The target was a bacterial putative pterin-4-alpha-carbinolamine dehydratase.

Target sequence: MATFTETQINEHLAGLEGWTTDGVAIEKRFEFDDFKAAFDFMATAAPKIDALDHHPEWTNVYNRVDVRLSSHDVGGVTERDLELAGILDRIATAQ

Starting nanobody, numbered sequentially along the chain: QVQLVESGGGLVQSGDSLRLSCTASGRIFSIIAMGWYRQAPGKRRELVADIFRDGDTLYADSVKGRFTISRDNTKDTVYLQMNSLKPEDTAVYYCNALLGGFGRQYWGKGTQVTVSS

The predicted pose of the binder on its target:
Amino acid sequence: MATFTETQINEHLAGLEGWTTDGVAIEKRFEFDDFKAAFDFMATAAPKIDALDHHPEWTNVYNRVDVRLSSHDVGGVTERDLELAGILDRIATAQ
Amino acid sequence: QVQLVESGGGLVQSGDSLRLSCTASGRIFSIIAMGWYRQAPGKRRELVADIFRDGDTLYADSVKGRFTISRDNTKDTVYLQMNSLKPEDTAVYYCNALLGGFGRQYWGKGTQVTVSS
Repeated sequence: MATFTETQINEHLAGLEGWTTDGVAIEKRFEFDDFKAAFDFMATAAPKIDALDHHPEWTNVYNRVDVRLSSHDVGGVTERDLELAGILDRIATAQ
Repeated sequence: QVQLVESGGGLVQSGDSLRLSCTASGRIFSIIAMGWYRQAPGKRRELVADIFRDGDTLYADSVKGRFTISRDNTKDTVYLQMNSLKPEDTAVYYCNALLGGFGRQYWGKGTQVTVSS
């Protein structure tokens, strides 16, 4: 699975809202109304993340979930990172 | 490339039901999720219902218990059964699909649903 260049990553992120890149990962901060909404987001995402077999680096502090997606086995951003980003955006919209 | 065609919208009275359908066609390699969004005049677009490849569904709180999303796995088609319609449900309803590969989203052109009292 090939990694994307930073230019390619930015082209793909144009179709997504709020995601940024440093060339080796993509990141987004999700903010919710309260802790329960943030936790419900993570809990809803977990089985889909497991089914995809592609786990994010993420941190929850109160109403925020900071997400970092990268493909460690190849040292960069792949299509799997972009797919998971899309899934997380849809789940967040439902909260 | 990929096209989404909605159908089933129309004018109905409060309390009536409608069933929307959306069929995806074109060069489809994988569909991760399909769903419905709606936009009323002067309001932002909002999620109505979503169904994921694994069969899980999500609903906006405002439609829970009244709307049901389902999928025909053989046709790349998703349905929205809308029961107990209210004037507040009046909006343009858009189909959306999230495809695999690059996380690309595709939107239909929308179908109008109007609920009169």

All structures and binding outcomes below were predicted by computation, and none was measured.

## Step 1: D54N and G103D

The binder's D54, in CDR2, grazed target K48, while its G103, in CDR3, brushed target L16, L82 and E83. With D54N and G103D in place, the predicted verdict was neutral. Neither new residue held a steady contact, and nearby gains and losses may have offset each other. The starting design remained the baseline, the best design so far.

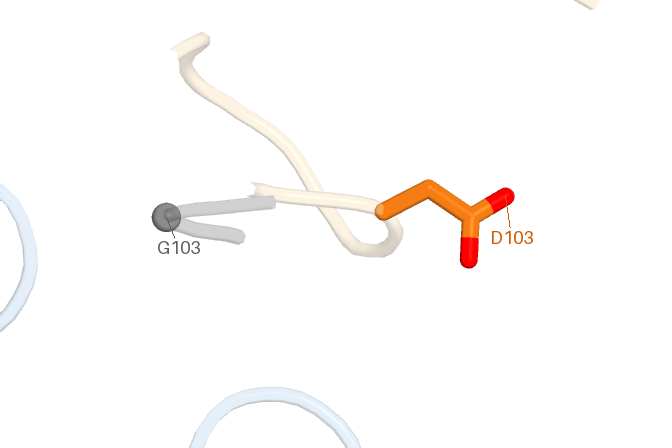
G103D, with the old binder laid onto the new pose (old side chain gray, new orange); target residues, blue in close-ups, are too distant to appear. Throughout, dashed lines are the polar contacts of just the one model drawn; the description keeps to bonds found in a majority of the models.

## Step 2: F52W and G100S

In the binder's CDR2, F52 rested against target K48, and in CDR3, G100 skimmed target E83. For the F52W/G100S variant, predicted affinity improved, making it the baseline. S100 remained marginal, but W52 spanned target K48, I87, R90 and I91. Binder N96 gained a backbone hydrogen bond to target R90, while binder L58 left target I91 and A94. The broader indole probably covered more nonpolar helix surface, though neither substitution was tested alone.

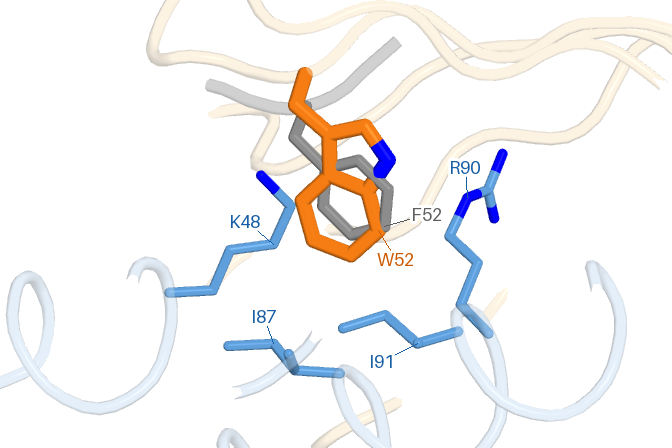
F52W with target K48, I87, R90 and I91.

## Step 3: G35A and W52L

G35A added a methyl group where the binder's CDR1 grazed target R90, and W52L removed the newly placed indole. The short version: likely much worse binding. No reliable pose emerged, so lost aromatic coverage and crowding at position 35 were only possible explanations.

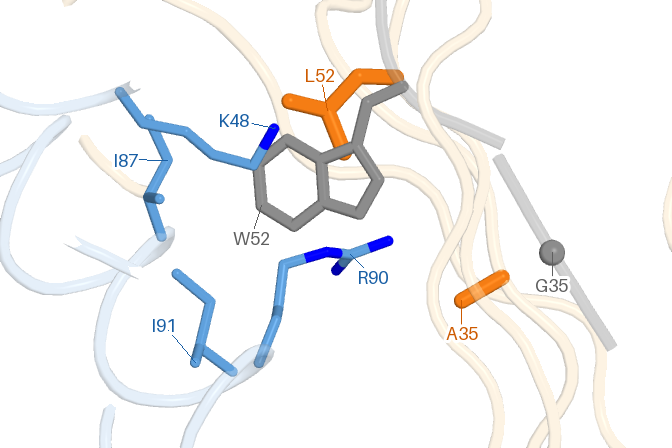
W52L and G35A with target K48, I87, R90 and I91.

## Step 4: L98S and S100N

The binder's L98, in CDR3, lay across target G86, I87 and R90, with S100 just reaching target E83. Introduced into the baseline, L98S and S100N produced no net change in predicted binding and were dropped. N100 made no steady contact, but S98 both packed against and hydrogen-bonded to R90. New salt bridges, from binder R44 and R53 to target D33 and E83 respectively, may have helped offset the lost leucine packing.

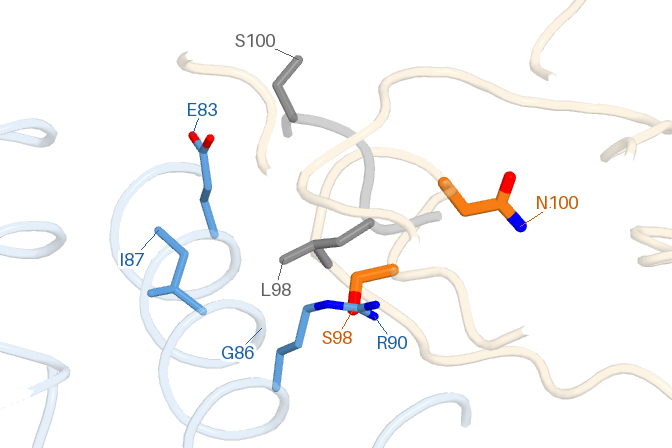
L98S and S100N with target E83, G86, I87 and R90.

## Step 5: N96Q and F102S

Within CDR3, N96 made two hydrogen bonds to target R90, and F102 nestled against target F4, H12 and E79. N96Q and F102S sent modelled binding down from the baseline. Q96 lacked the backbone hydrogen bond, S102 only skimmed the surface, and binder Q105 lost its bond to R90. Either poorer hydrogen bonding or the missing ring could have been responsible.

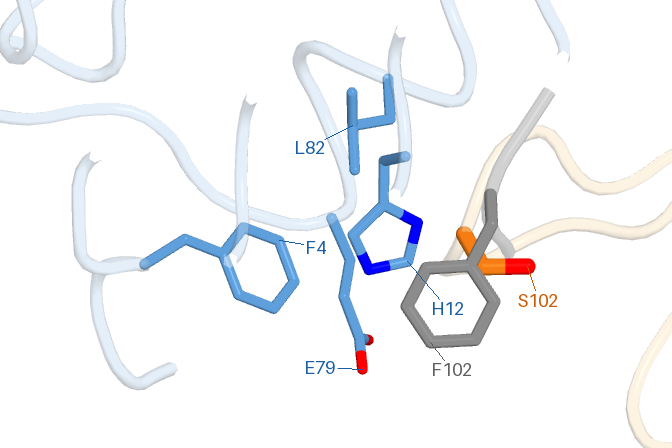
F102S with target F4, H12, E79 and L82.

## Step 6: D54R

In this baseline, binder D54 formed a salt bridge with target K48. D54R was predicted to disfavor complex formation. The arginine settled against target A51 instead, and the likely cost was exchanging an attraction to the lysine for a like charge nearby. The earlier D54N had had no such bridge to lose.

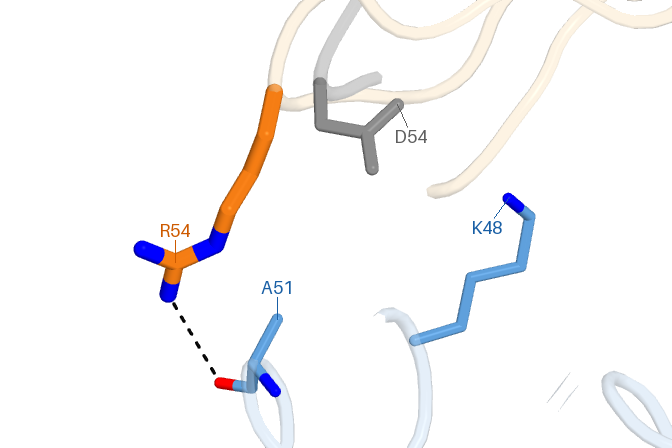
D54R with target K48 and A51.

## Step 7: L58K and S100G

Binder L58, in CDR2, made glancing contact with target T44, as binder S100 did with target E83. The computed verdict on L58K with S100G was neutral, and the baseline stood. K58 merely brushed target A94 and G100 still grazed E83, suggesting that one marginal arrangement had replaced another.

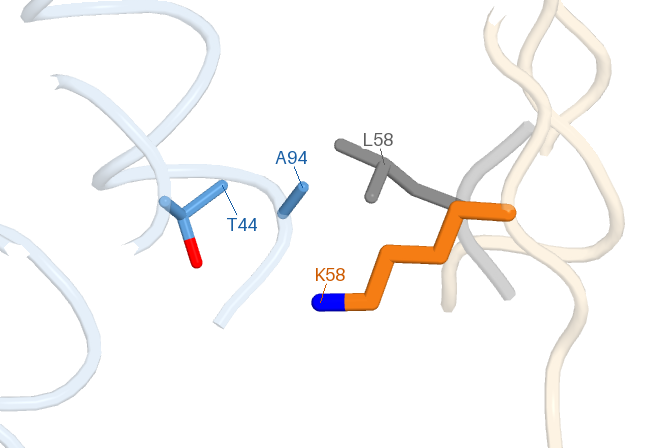
L58K with target T44 and A94.

## Step 8: G35N and R53Y

The binder's G35 and its CDR2 residue R53 lightly touched target R90 and E83, respectively. For the G35N/R53Y variant, predicted affinity declined. Y53 grazed target A51, N35 stayed at the edge of R90, and binder N96 lost its backbone hydrogen bond to that arginine. Added bulk at position 35 may have disturbed this site.

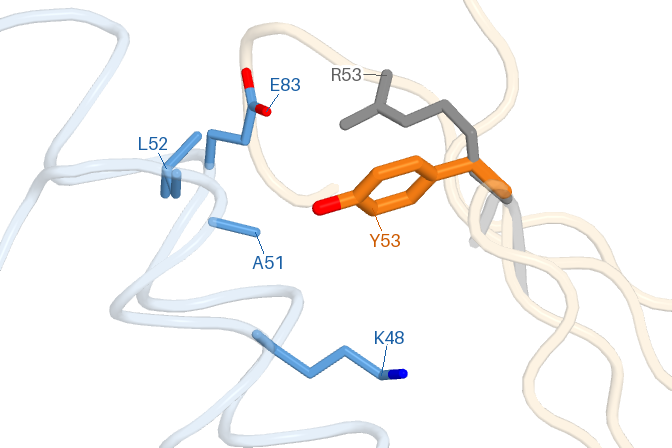
R53Y with target K48, A51, L52 and E83.

## Step 9: G35R and L98T

G35R replaced the binder's glycine beside target R90, and L98T shortened the side chain covering target G86, I87 and R90. In short, far worse binding was expected. The complex could not be modelled with confidence, although a bulky cation near R90 was a plausible liability.

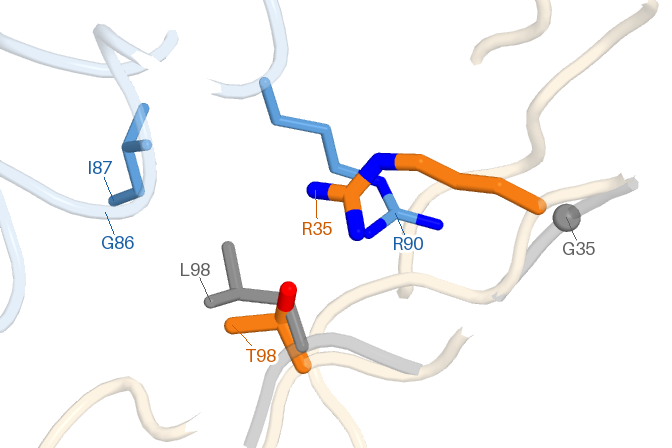
L98T and G35R laid onto the earlier design's pose, with target G86, I87 and R90.

## Step 10: W52D and G103N

Binder W52 covered target K48, I87, R90 and I91, whereas binder G103 skimmed target L16, L82, E83 and G86. Placed in the baseline, W52D and G103N produced a large loss in predicted binding. D52 formed a salt bridge with K48, and N103 held no steady contact. Binder L98 also slipped off I87. A charge pair apparently could not replace broad nonpolar packing, though G103N may have contributed.

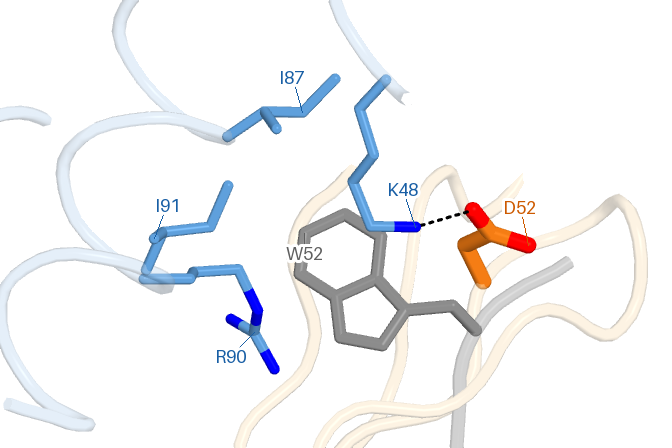
W52D with target K48, I87, R90 and I91.

## Step 11: L58F and F102Y

Binder L58 scarcely reached target T44, while binder F102 lay against target F4, H12 and E79. With L58F and F102Y, modelled binding went up, and both entered the baseline. F58 packed against T44, and Y102 retained H12 and E79 but not F4. The larger ring at position 58 may have closed a gap, but the two effects were not separated.

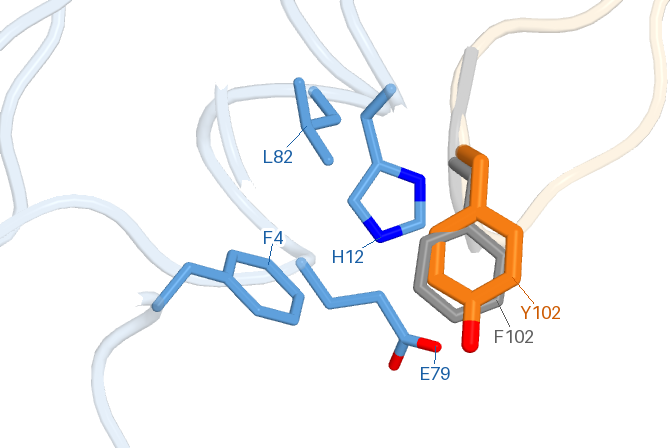
F102Y with target F4, H12, E79 and L82.

## Step 12: M34Y and L98Q

In CDR1, M34 grazed target R90, and in CDR3, L98 still covered target G86, I87 and R90. M34Y with L98Q was predicted to strongly disfavor complex formation. Y34 remained peripheral, Q98 kept only R90, and binder N96 lost its backbone hydrogen bond. Uncompensated loss of helix packing was a likely cause, possibly compounded by the bulky tyrosine.

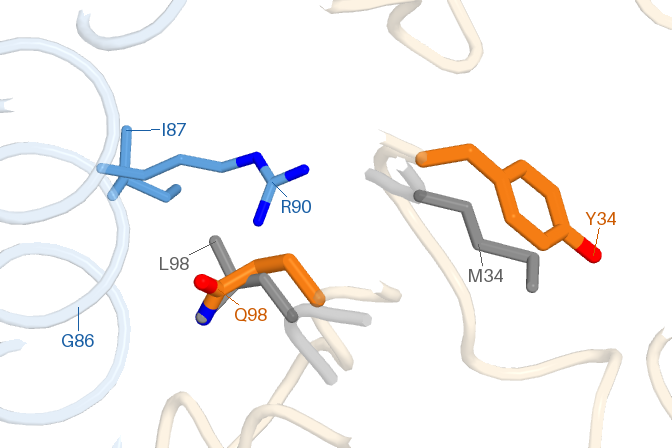
L98Q and M34Y with target G86, I87 and R90.

## Step 13: G35E and R104T

Binder G35 bordered target R90, and R104 in CDR3 leaned on target G15. For G35E with R104T, the computed verdict was a heavy loss. No dependable pose was available to explain it. Even a charge complementary to R90 brought no evident benefit, consistent with little room at position 35.

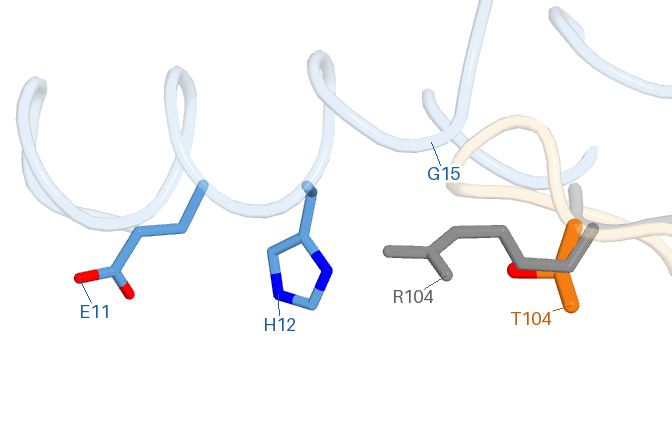
R104T laid onto the earlier design's pose, with target E11, H12 and G15.

## Step 14: G101E

G101, in the binder's CDR3, made a backbone hydrogen bond to target E83. For the G101E variant, predicted affinity improved, and it became the baseline. E101 gave up that bond and only brushed target E79, so its own contacts did not explain the gain. The loop may have resettled: binder F58, S100 and Y102 gained packing against target A94, E83 and F4, respectively, although other contacts lapsed.

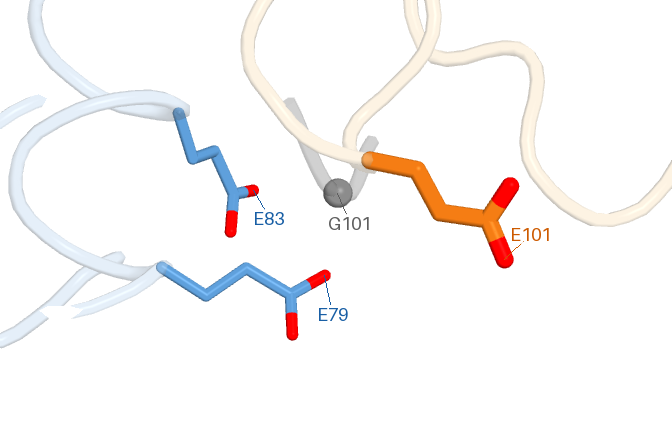
G101E with target E79 and E83.

## Step 15: I32L

I32, in the binder's CDR1, sat against target I87. The short version for I32L: likely no change in predicted binding, so the baseline stood. Leucine kept I87 and added target E83, suggesting that either isomer could cover this stretch of helix.

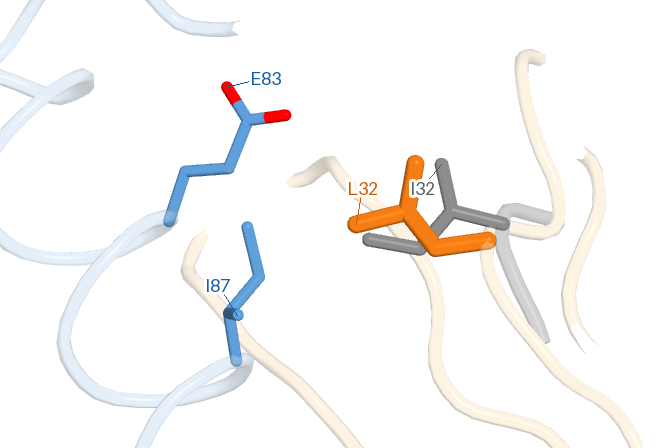
I32L with target E83 and I87.

## Step 16: S100A

Binder S100 now packed against target E83. Introduced into the baseline, S100A produced no net change in computed binding and was not retained. Alanine preserved the contact, implying that the hydroxyl contributed little.

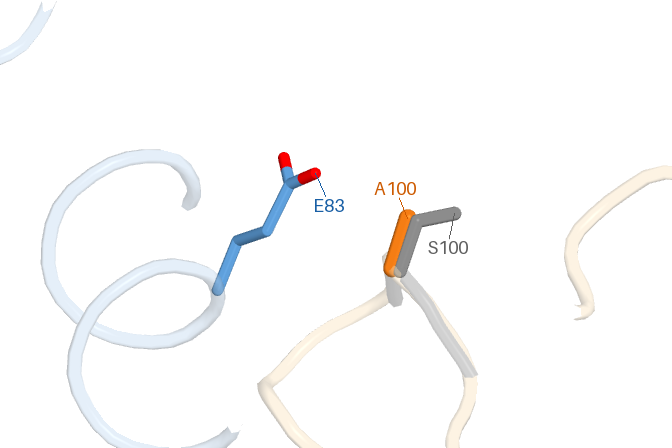
S100A with target E83.

## Step 17: L98A and S100R

Binder L98 spanned target G86, I87 and R90, and binder S100 met E83 on the same target helix. L98A and S100R took modelled binding far below the baseline. A98 reached only R90, while R100 packed against E83 without a salt bridge. Alanine probably sacrificed packing without the hydrogen bond that serine had supplied, though the arginine may also have been costly.

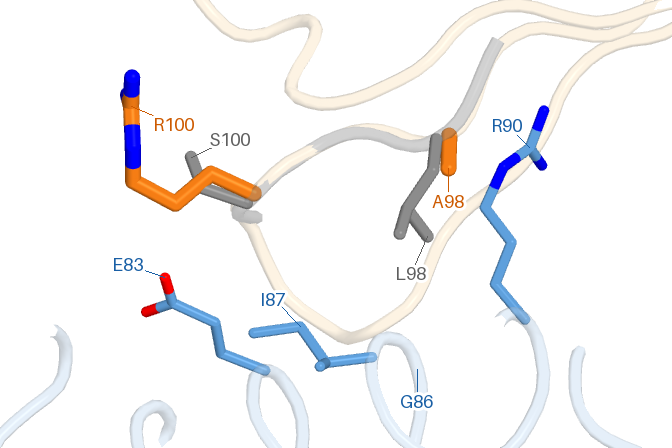
L98A and S100R with target E83, G86, I87 and R90.

## Step 18: W52T and F58Y

Binder W52 covered target K48, I87, R90 and I91, and binder F58 met target T44, K48 and A94. W52T with F58Y was expected to disfavor complex formation severely. No trustworthy pose resulted. Loss of the indole was the likelier cause, given the other variants at position 52.

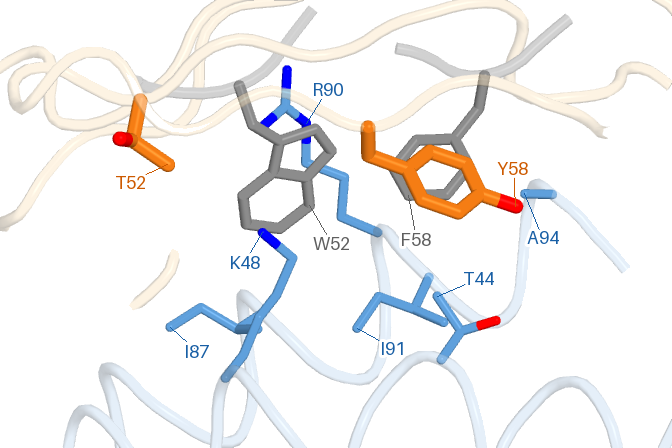
W52T and F58Y with target T44, K48, I87, R90, I91 and A94.

## The resulting design

The best design came from step 14. It carried F52W, L58F, G100S, G101E and F102Y, had a confidently modelled interface, and was predicted to bind far better than the start.

Final sequence: QVQLVESGGGLVQSGDSLRLSCTASGRIFSIIAMGWYRQAPGKRRELVADIWRDGDTFYADSVKGRFTISRDNTKDTVYLQMNSLKPEDTAVYYCNALLSEYGRQYWGKGTQVTVSS

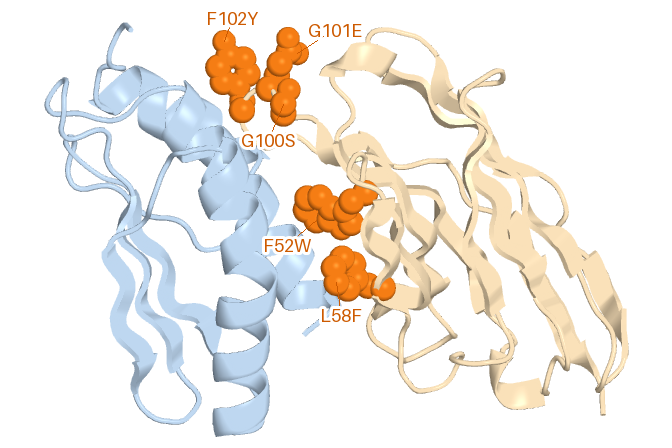
The final complex, with the target pale blue, the binder pale orange and the substituted side chains as orange spheres.

The predictions favored a binder that surrounded target R90, pairing its charge with D50, hydrogen-bonding through N96, and covering it and target I87 with W52 and L98. Target K48 suited the binder's acidic D54 and D56. Aromatic side chains were favored at binder position 58, against target T44 and A94, and at 102, against target F4, H12, E79 and L82. Glutamate was preferred to glycine at binder position 101, while 32 accepted isoleucine or leucine and 100 accepted small residues.

The predictions argued against a positive charge at binder position 54. On the evidence of paired substitutions, they also discouraged replacing W52, adding any side chain at G35, or giving up the packing of L98 without compensating contacts.